User: My target is a DUF3800 domain-containing protein from Actinomycetes: MRIVYADESAHLNLLYVIGALVADDDAVGHLQSSLDRIGQIVAHEVEGFDPTTEFHAYDMFHGERAWDSVPVGLRVKASVLTAKAIARSGATFILRGLDMPRLEQRYRYPFPPHELAFAQALETADEHLARLGERAIVVADEHHTAEDGRRRFRRMRADTLAGYSGRRITNLVDTVYFGPSHHSRLLQAADVATYFMCRRHWKPIREEDARARPHIAKIVNLIWSCTARDYVWPNS
The starting design is a 76-residue minibinder: SLEEKSKELKKLLDSGDESPETVKRISKLMFQIIADRMYNDIPDDEDFEDLYDRVYEILKKNDPKTAEIIKKVNGR

In silico complex, binder last:
Amino acid sequence: MRIVYADESAHLNLLYVIGALVADDDAVGHLQSSLDRIGQIVAHEVEGFDPTTEFHAYDMFHGERAWDSVPVGLRVKASVLTAKAIARSGATFILRGLDMPRLEQRYRYPFPPHELAFAQALETADEHLARLGERAIVVADEHHTAEDGRRRFRRMRADTLAGYSGRRITNLVDTVYFGPSHHSRLLQAADVATYFMCRRHWKPIREEDARARPHIAKIVNLIWSCTARDYVWPNS
Amino acid sequence: SLEEKSKELKKLLDSGDESPETVKRISKLMFQIIADRMYNDIPDDEDFEDLYDRVYEILKKNDPKTAEIIKKVNGR
């Protein structure tokens, strides 16, 4: 049995994605210990930094909130080390997303983006688990639509889902559990993977700081090495 | 650089100075060296193991809380 750790990311009103990190018990243990070690490294170098500080990719990359006191070089190092931990954990990453302009051109009244993207990500994760002959529970970051997400998941298990494949969920079991990411190194790892793989779908990096570009590429390449699916719909 | 940090650490260790200020500098350098080795995928070798062992003994004697932390960070 595995656990699917899900997180969301967005880029303006242009792109909305759900990332799913599929982990067995070895991957869970590896990521817990690895992110804890990175937290200790940062805390030892930066006076007053709490080693249990949440890894939140936006804050790490931009130097926000708890990461404001951390020099950019160390934030980059922490982000790259996190990406290495993900890539070497044995976990599998899945990204599903929505091109919002194309979706709005195709449909006058589309499903709510978060529900549609979440359903597509769960279908893709379920297909991956079926190929492995494994079952999993889903753990997602707390979200104001958590109850709607649980109802949608139950329907997807009961009936053929209108959407991506029209297939019923068979290997994702029970319900979707929601929890606070600040207590879970696995949800934090999912956050980092989802954020940077979402950036992979941004426009070509012509507005990006040239000094940041090689580091982002390194992080993306690491997460890509353990990515089974990365697909933004519609493609036209 | 990793080479510069390693050179400075070895000088501090060779000095035999175990004042609180020197122990703090030794500790900081060792954590930075561990992080740089992880970042560059540098496998442990005899030179690193010797530096780590010397640092660990000093920390165990002078700053046992940090000794416990560095042990976990180095995968011990």
How does it sit?

Expert: The structures and the effect of each mutation are computed predictions, not measurements. The binder mainly uses helix 2. Its F31 rests on target I41 and H44, its M38 on target I41 and L81, and its Y39 on target K77 and V80. Binder D36 forms a salt bridge with target K77, and binder D41, in the following loop, pairs with target K84 and R88. From binder helix 4, I69 and V73 lean on target Q40.

User: What does A35G/G75N do? In helix 2, A35 sits against target I41, while loop residue G75 grazes target R37.

Expert: It ranks better and becomes the current lead. G35 brushes target I41, K77 and L81, and N75 has no lasting contact. Losing the methyl may let the helix settle closer, but neither mutation is tested alone.

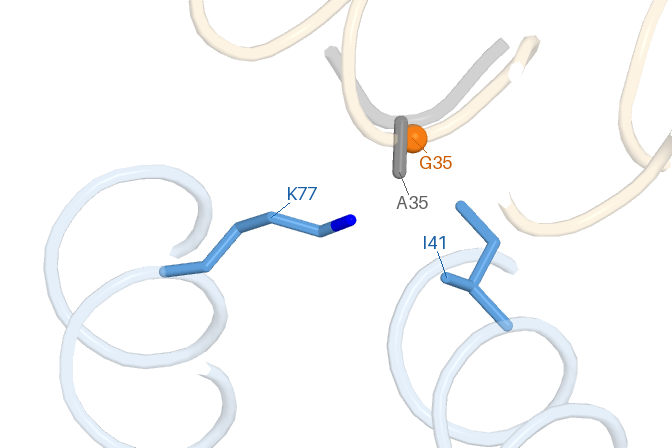
A35G near target I41 and K77, with the old side chain gray, the new one orange and target residues blue. In every panel, a dashed line is a polar contact in that particular model; the discussion ignores those that don't recur across predictions.

User: And D36A, at the salt bridge to target K77?

Expert: Computed binding goes down sharply. Alanine loses the bridge, and binder F31 comes off target I41. The charge pair probably helps hold helix 2 in place.

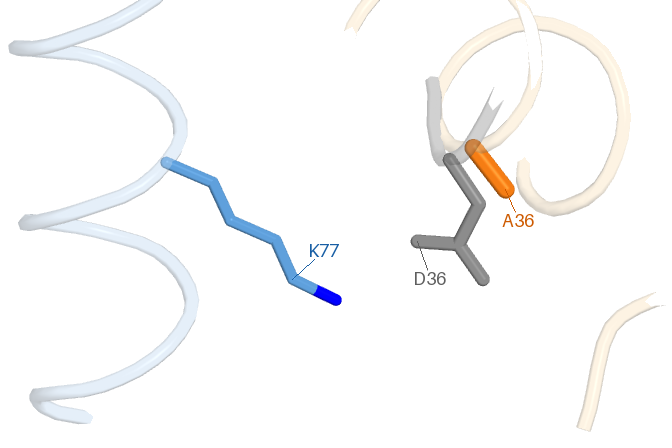
D36A beside target K77.

User: What about S27R/D41E? S27 in helix 2 skims target H44, and D41 pairs with target K84 and R88.

Expert: It scores far below the current lead. R27 lies against target H44 and E41 keeps both bridges, but binder F31 and V73 leave target I41. Either longer side chain might displace the binder.

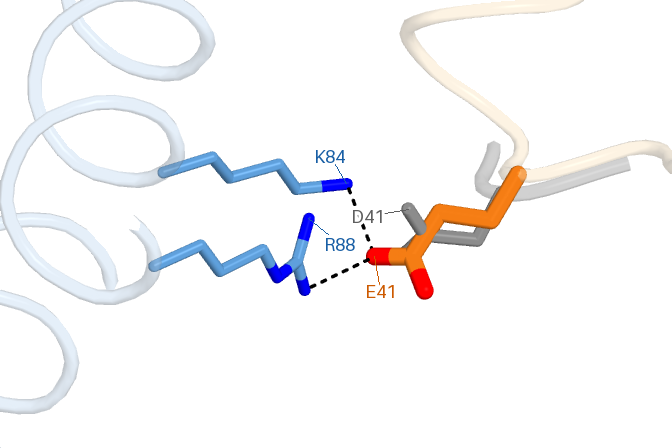
D41E with target K84 and R88.

User: K24R/R76V? K24 in helix 2 bridges to target E47, and terminal R76 lies against target R37 despite their like charges.

Expert: This mutant ranks far worse. V76 still meets target R37, but R24 loses the bridge, and binder K28 and F31 lose packing. Those losses may outweigh any relief from repulsion.

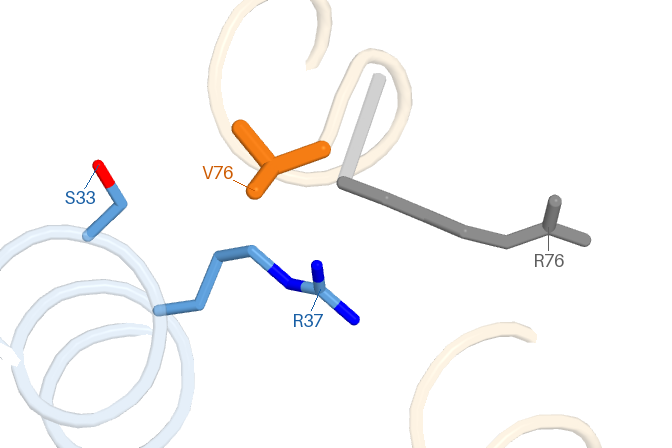
R76V near target S33 and R37.

User: How does V23I/Y39E fare? V23 in helix 2 has no stable contact, while Y39 covers target K77 and V80.

Expert: Predicted binding is reduced. I23 stays out of contact, while E39 keeps those neighbors and adds a backbone hydrogen bond with target K218. The contacts don't explain the drop.

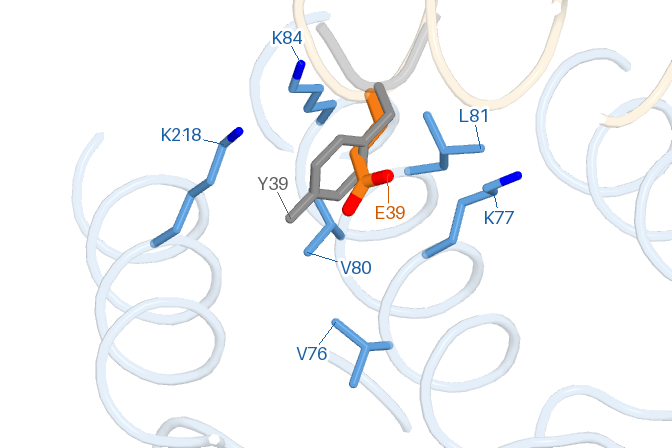
Y39E among target K77, V80, K84 and K218.

User: Y39F/D41I changes both the ring on target K77 and V80 and the acid at target K84 and R88. What happens?

Expert: It scores far below the current lead, and the binder cannot be placed reliably. Isoleucine cannot form salt bridges, a plausible cause, though Y39F may contribute.

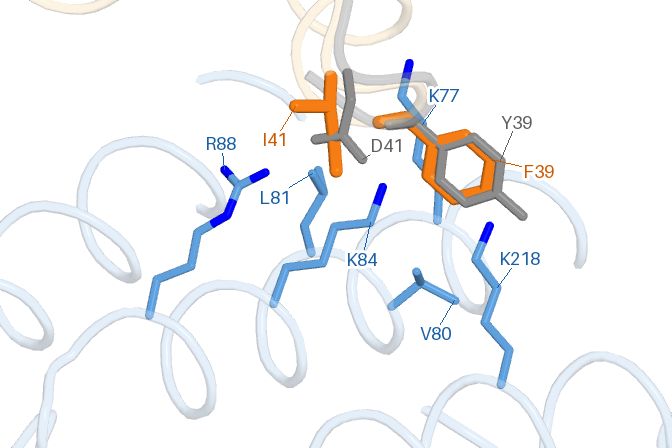
Y39F/D41I with target K77, V80, K84 and R88.

User: And D41R alone, at those same bridges to target K84 and R88?

Expert: Computed binding goes down steeply, with no dependable pose. Arginine brings positive charge to a positive patch, so repulsion is likely.

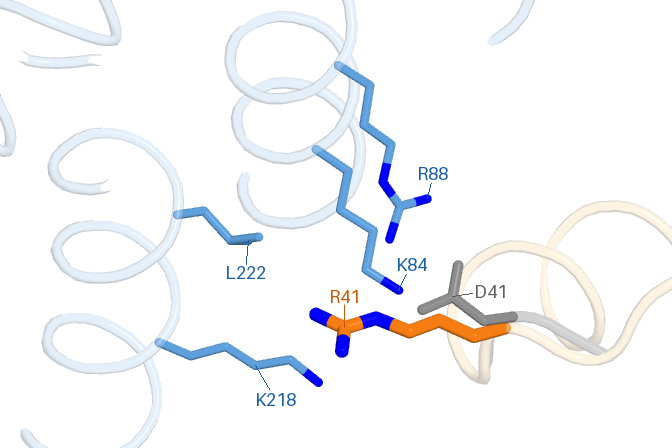
D41R laid onto the earlier design's pose, near target K84, R88 and K218.

User: What about Q32A? In helix 2, Q32 leans on target E45.

Expert: Predicted binding is improved, and Q32A joins the current lead. Alanine still meets target E45. A methyl seems sufficient here, and alanine's preference for helices may help.

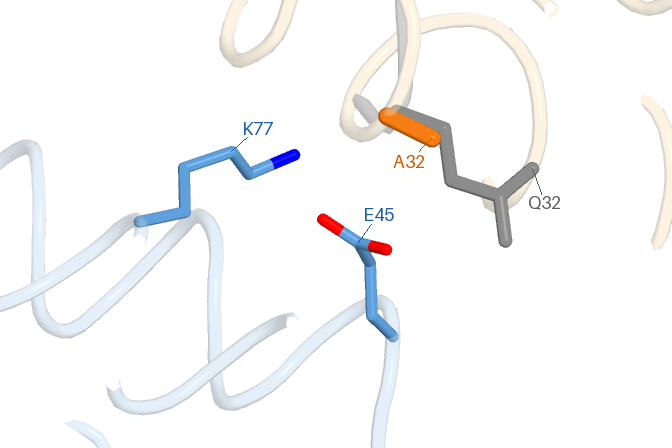
Q32A near target E45 and K77.

User: F31K/Y39Q? F31 covers target I41 and H44, and Y39 covers target K77 and V80.

Expert: It ranks far worse, and no trustworthy arrangement emerges. Trading both rings for flexible polar side chains probably removes too much hydrophobic packing.

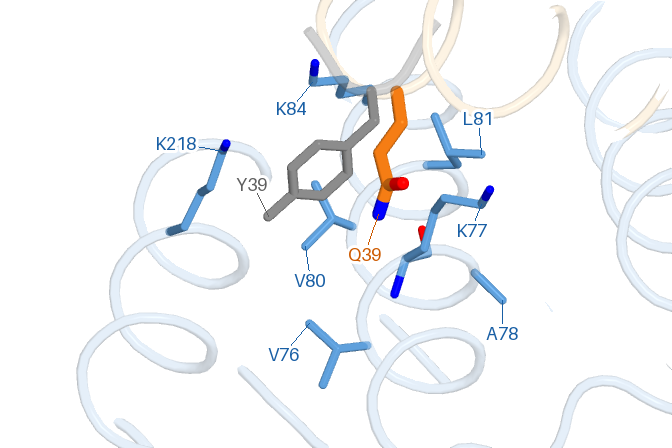
Y39Q laid onto the earlier design's pose, near target K77, V80 and K84.

User: How about K28R/G35N? K28 in helix 2 lies along target E45, and G35 brushes target I41, K77 and L81.

Expert: Predicted binding is greatly reduced, and the binder's placement is uncertain. Asparagine may crowd the space at position 35, but its effect cannot be separated from that of K28R.

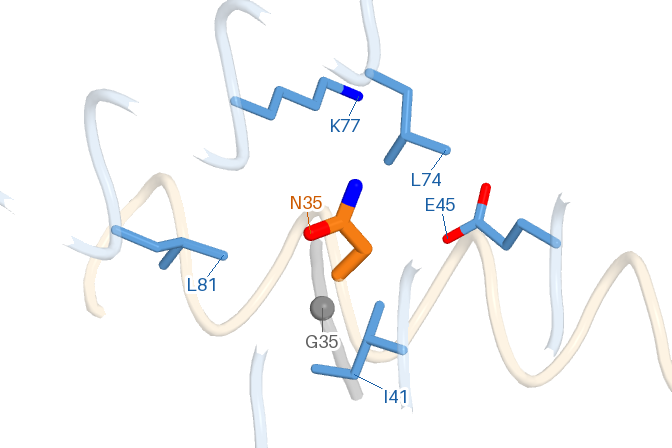
G35N among target I41, K77 and L81.

User: And N74A? In helix 4, N74 makes no persistent target contact.

Expert: It scores above the current lead and is carried forward. A74 also stays clear of the target, and binder R76 stops resting on target R37. The contacts offer no clear explanation, though alanine may stabilize the helix.

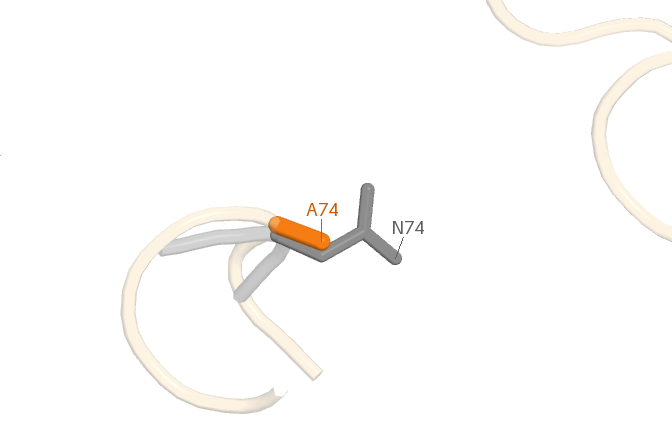
N74A, with no target residue close enough to draw.

User: What does N75Y do? Loop residue N75 now grazes target R37.

Expert: Predicted binding is essentially unchanged, so N75 stays. Tyrosine lies against target R37 and hydrogen bonds to it, but contacts from a possibly mobile tail may add little.

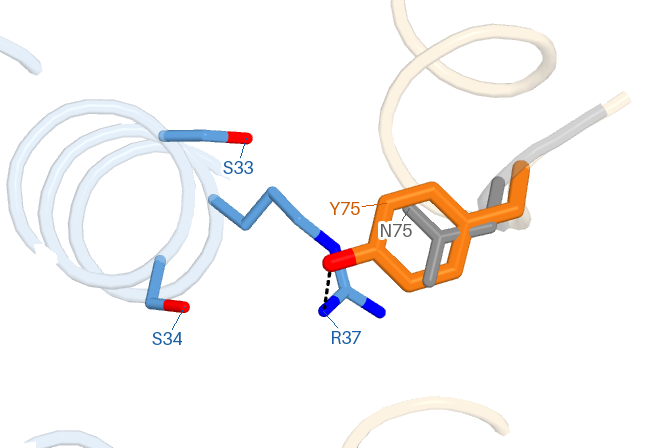
N75Y near target S33, S34 and R37.

User: D36M, replacing the partner of target K77?

Expert: It ranks far worse, without a reliable pose. As with alanine, the missing negative charge is the likely cause.

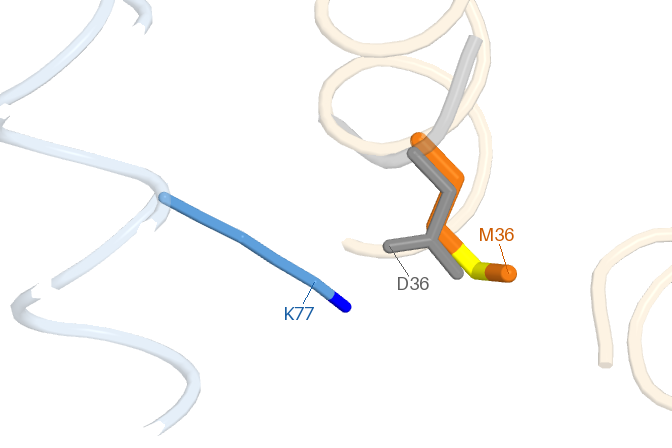
D36M beside target K77.

User: And K28E/D36E? K28 rests on target E45, and D36 bridges to target K77.

Expert: Computed binding goes down a long way. E36 keeps the bridge, but E28 only skims target H44, and binder F31 leaves target I41. Repulsion from target E45 or the longer acid at position 36 could be responsible.

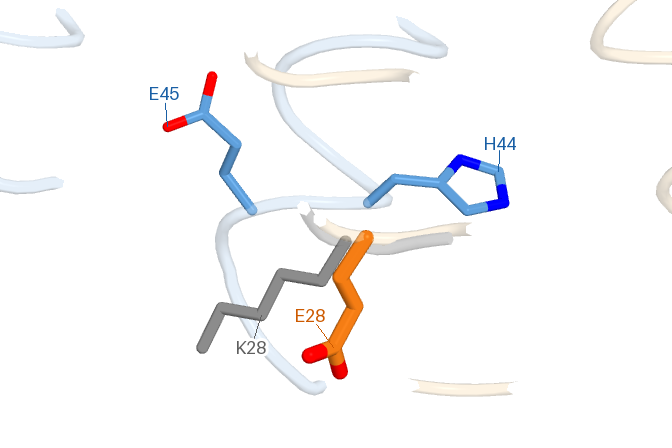
K28E near target H44 and E45.

User: What about F31M/V73I? F31 touches target I41 and H44. V73 touches target Q40 and I41, with a backbone hydrogen bond to target R37.

Expert: The mutant scores far below the current lead. M31 keeps target H44, and I73 meets target R37 and Q40, but both lose target I41. Shape appears to matter as well as hydrophobicity.

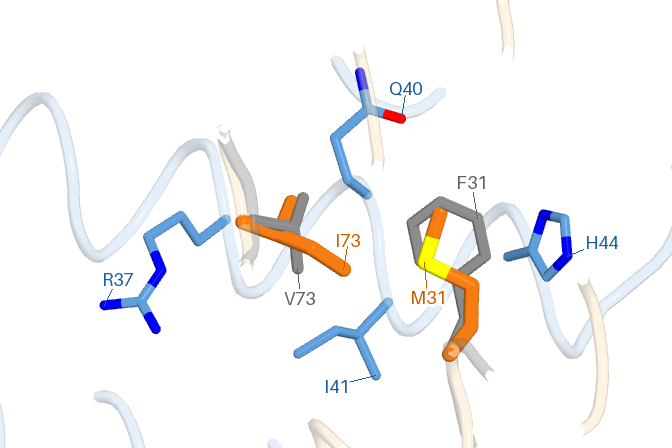
F31M/V73I with target R37, Q40, I41 and H44.

User: F31Y/Y39F? That alters the ring on target I41 and H44 and the ring on target K77 and V80.

Expert: Predicted binding is greatly reduced. F39 keeps its contacts, while Y31 holds target H44 but loses target I41. A hydroxyl may fit poorly at position 31, though that mutation is not isolated.

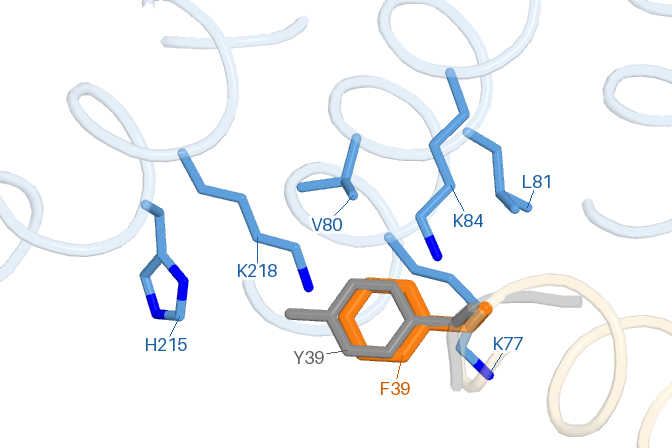
Y39F among target K77, V80 and K84.

User: And D36A/Y39F, at the bridge to target K77 and the ring over target K77 and V80?

Expert: It ranks worse. A36 only grazes target K77, F39 adds contact with target L81, and binder F31 slips off target I41. The lost bridge probably contributes, as with D36A alone.

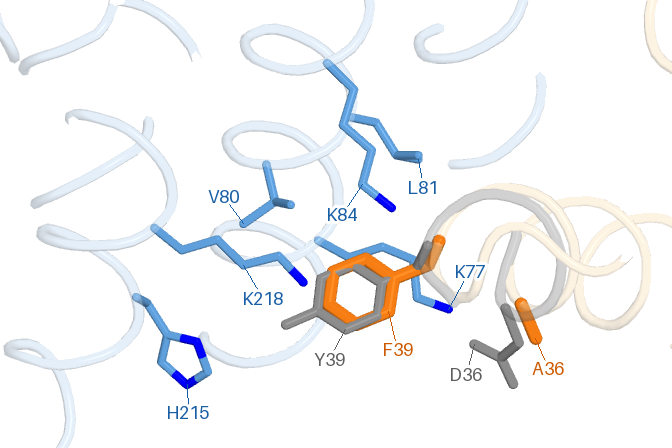
D36A/Y39F with target K77, V80, L81 and K84.

User: Which design comes out best overall?

Expert: The one carrying Q32A/A35G/N74A/G75N, which ranks far better than the start and has a confidently predicted interface: SLEEKSKELKKLLDSGDESPETVKRISKLMFAIIGDRMYNDIPDDEDFEDLYDRVYEILKKNDPKTAEIIKKVANR

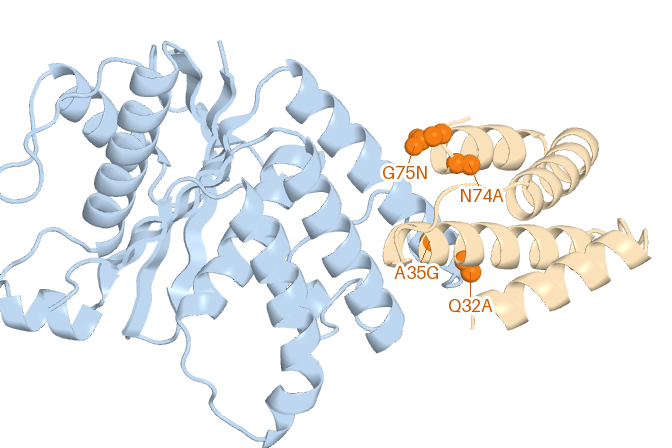
The final complex, with the target pale blue, the binder pale orange and side chains that differ from the start as orange spheres.

User: So what does this target want from a binder?

Expert: The predictions favor a closely fitted hydrophobic patch with acids beside it. Binder F31, M38 and V73 gather around target I41, while binder Y39 covers target K77 and V80. Binder D36 and D41 answer the positive charges of target K77, K84 and R88, and single mutations support the importance of both.

Alanine is favored at binder positions 32 and 74. Evidence from paired mutations, which is less certain, supports a tiny residue at 35, lysines at 24 and 28 facing target E47 and E45, phenylalanine at 31 and tyrosine at 39.

The predictions argue against removing or reversing the two acidic charges, and against disturbing the packing of binder F31 on target I41, which many poorly ranked mutants lose. Even mutants with conservative swaps at the interface fare badly, and an added contact need not improve predicted binding.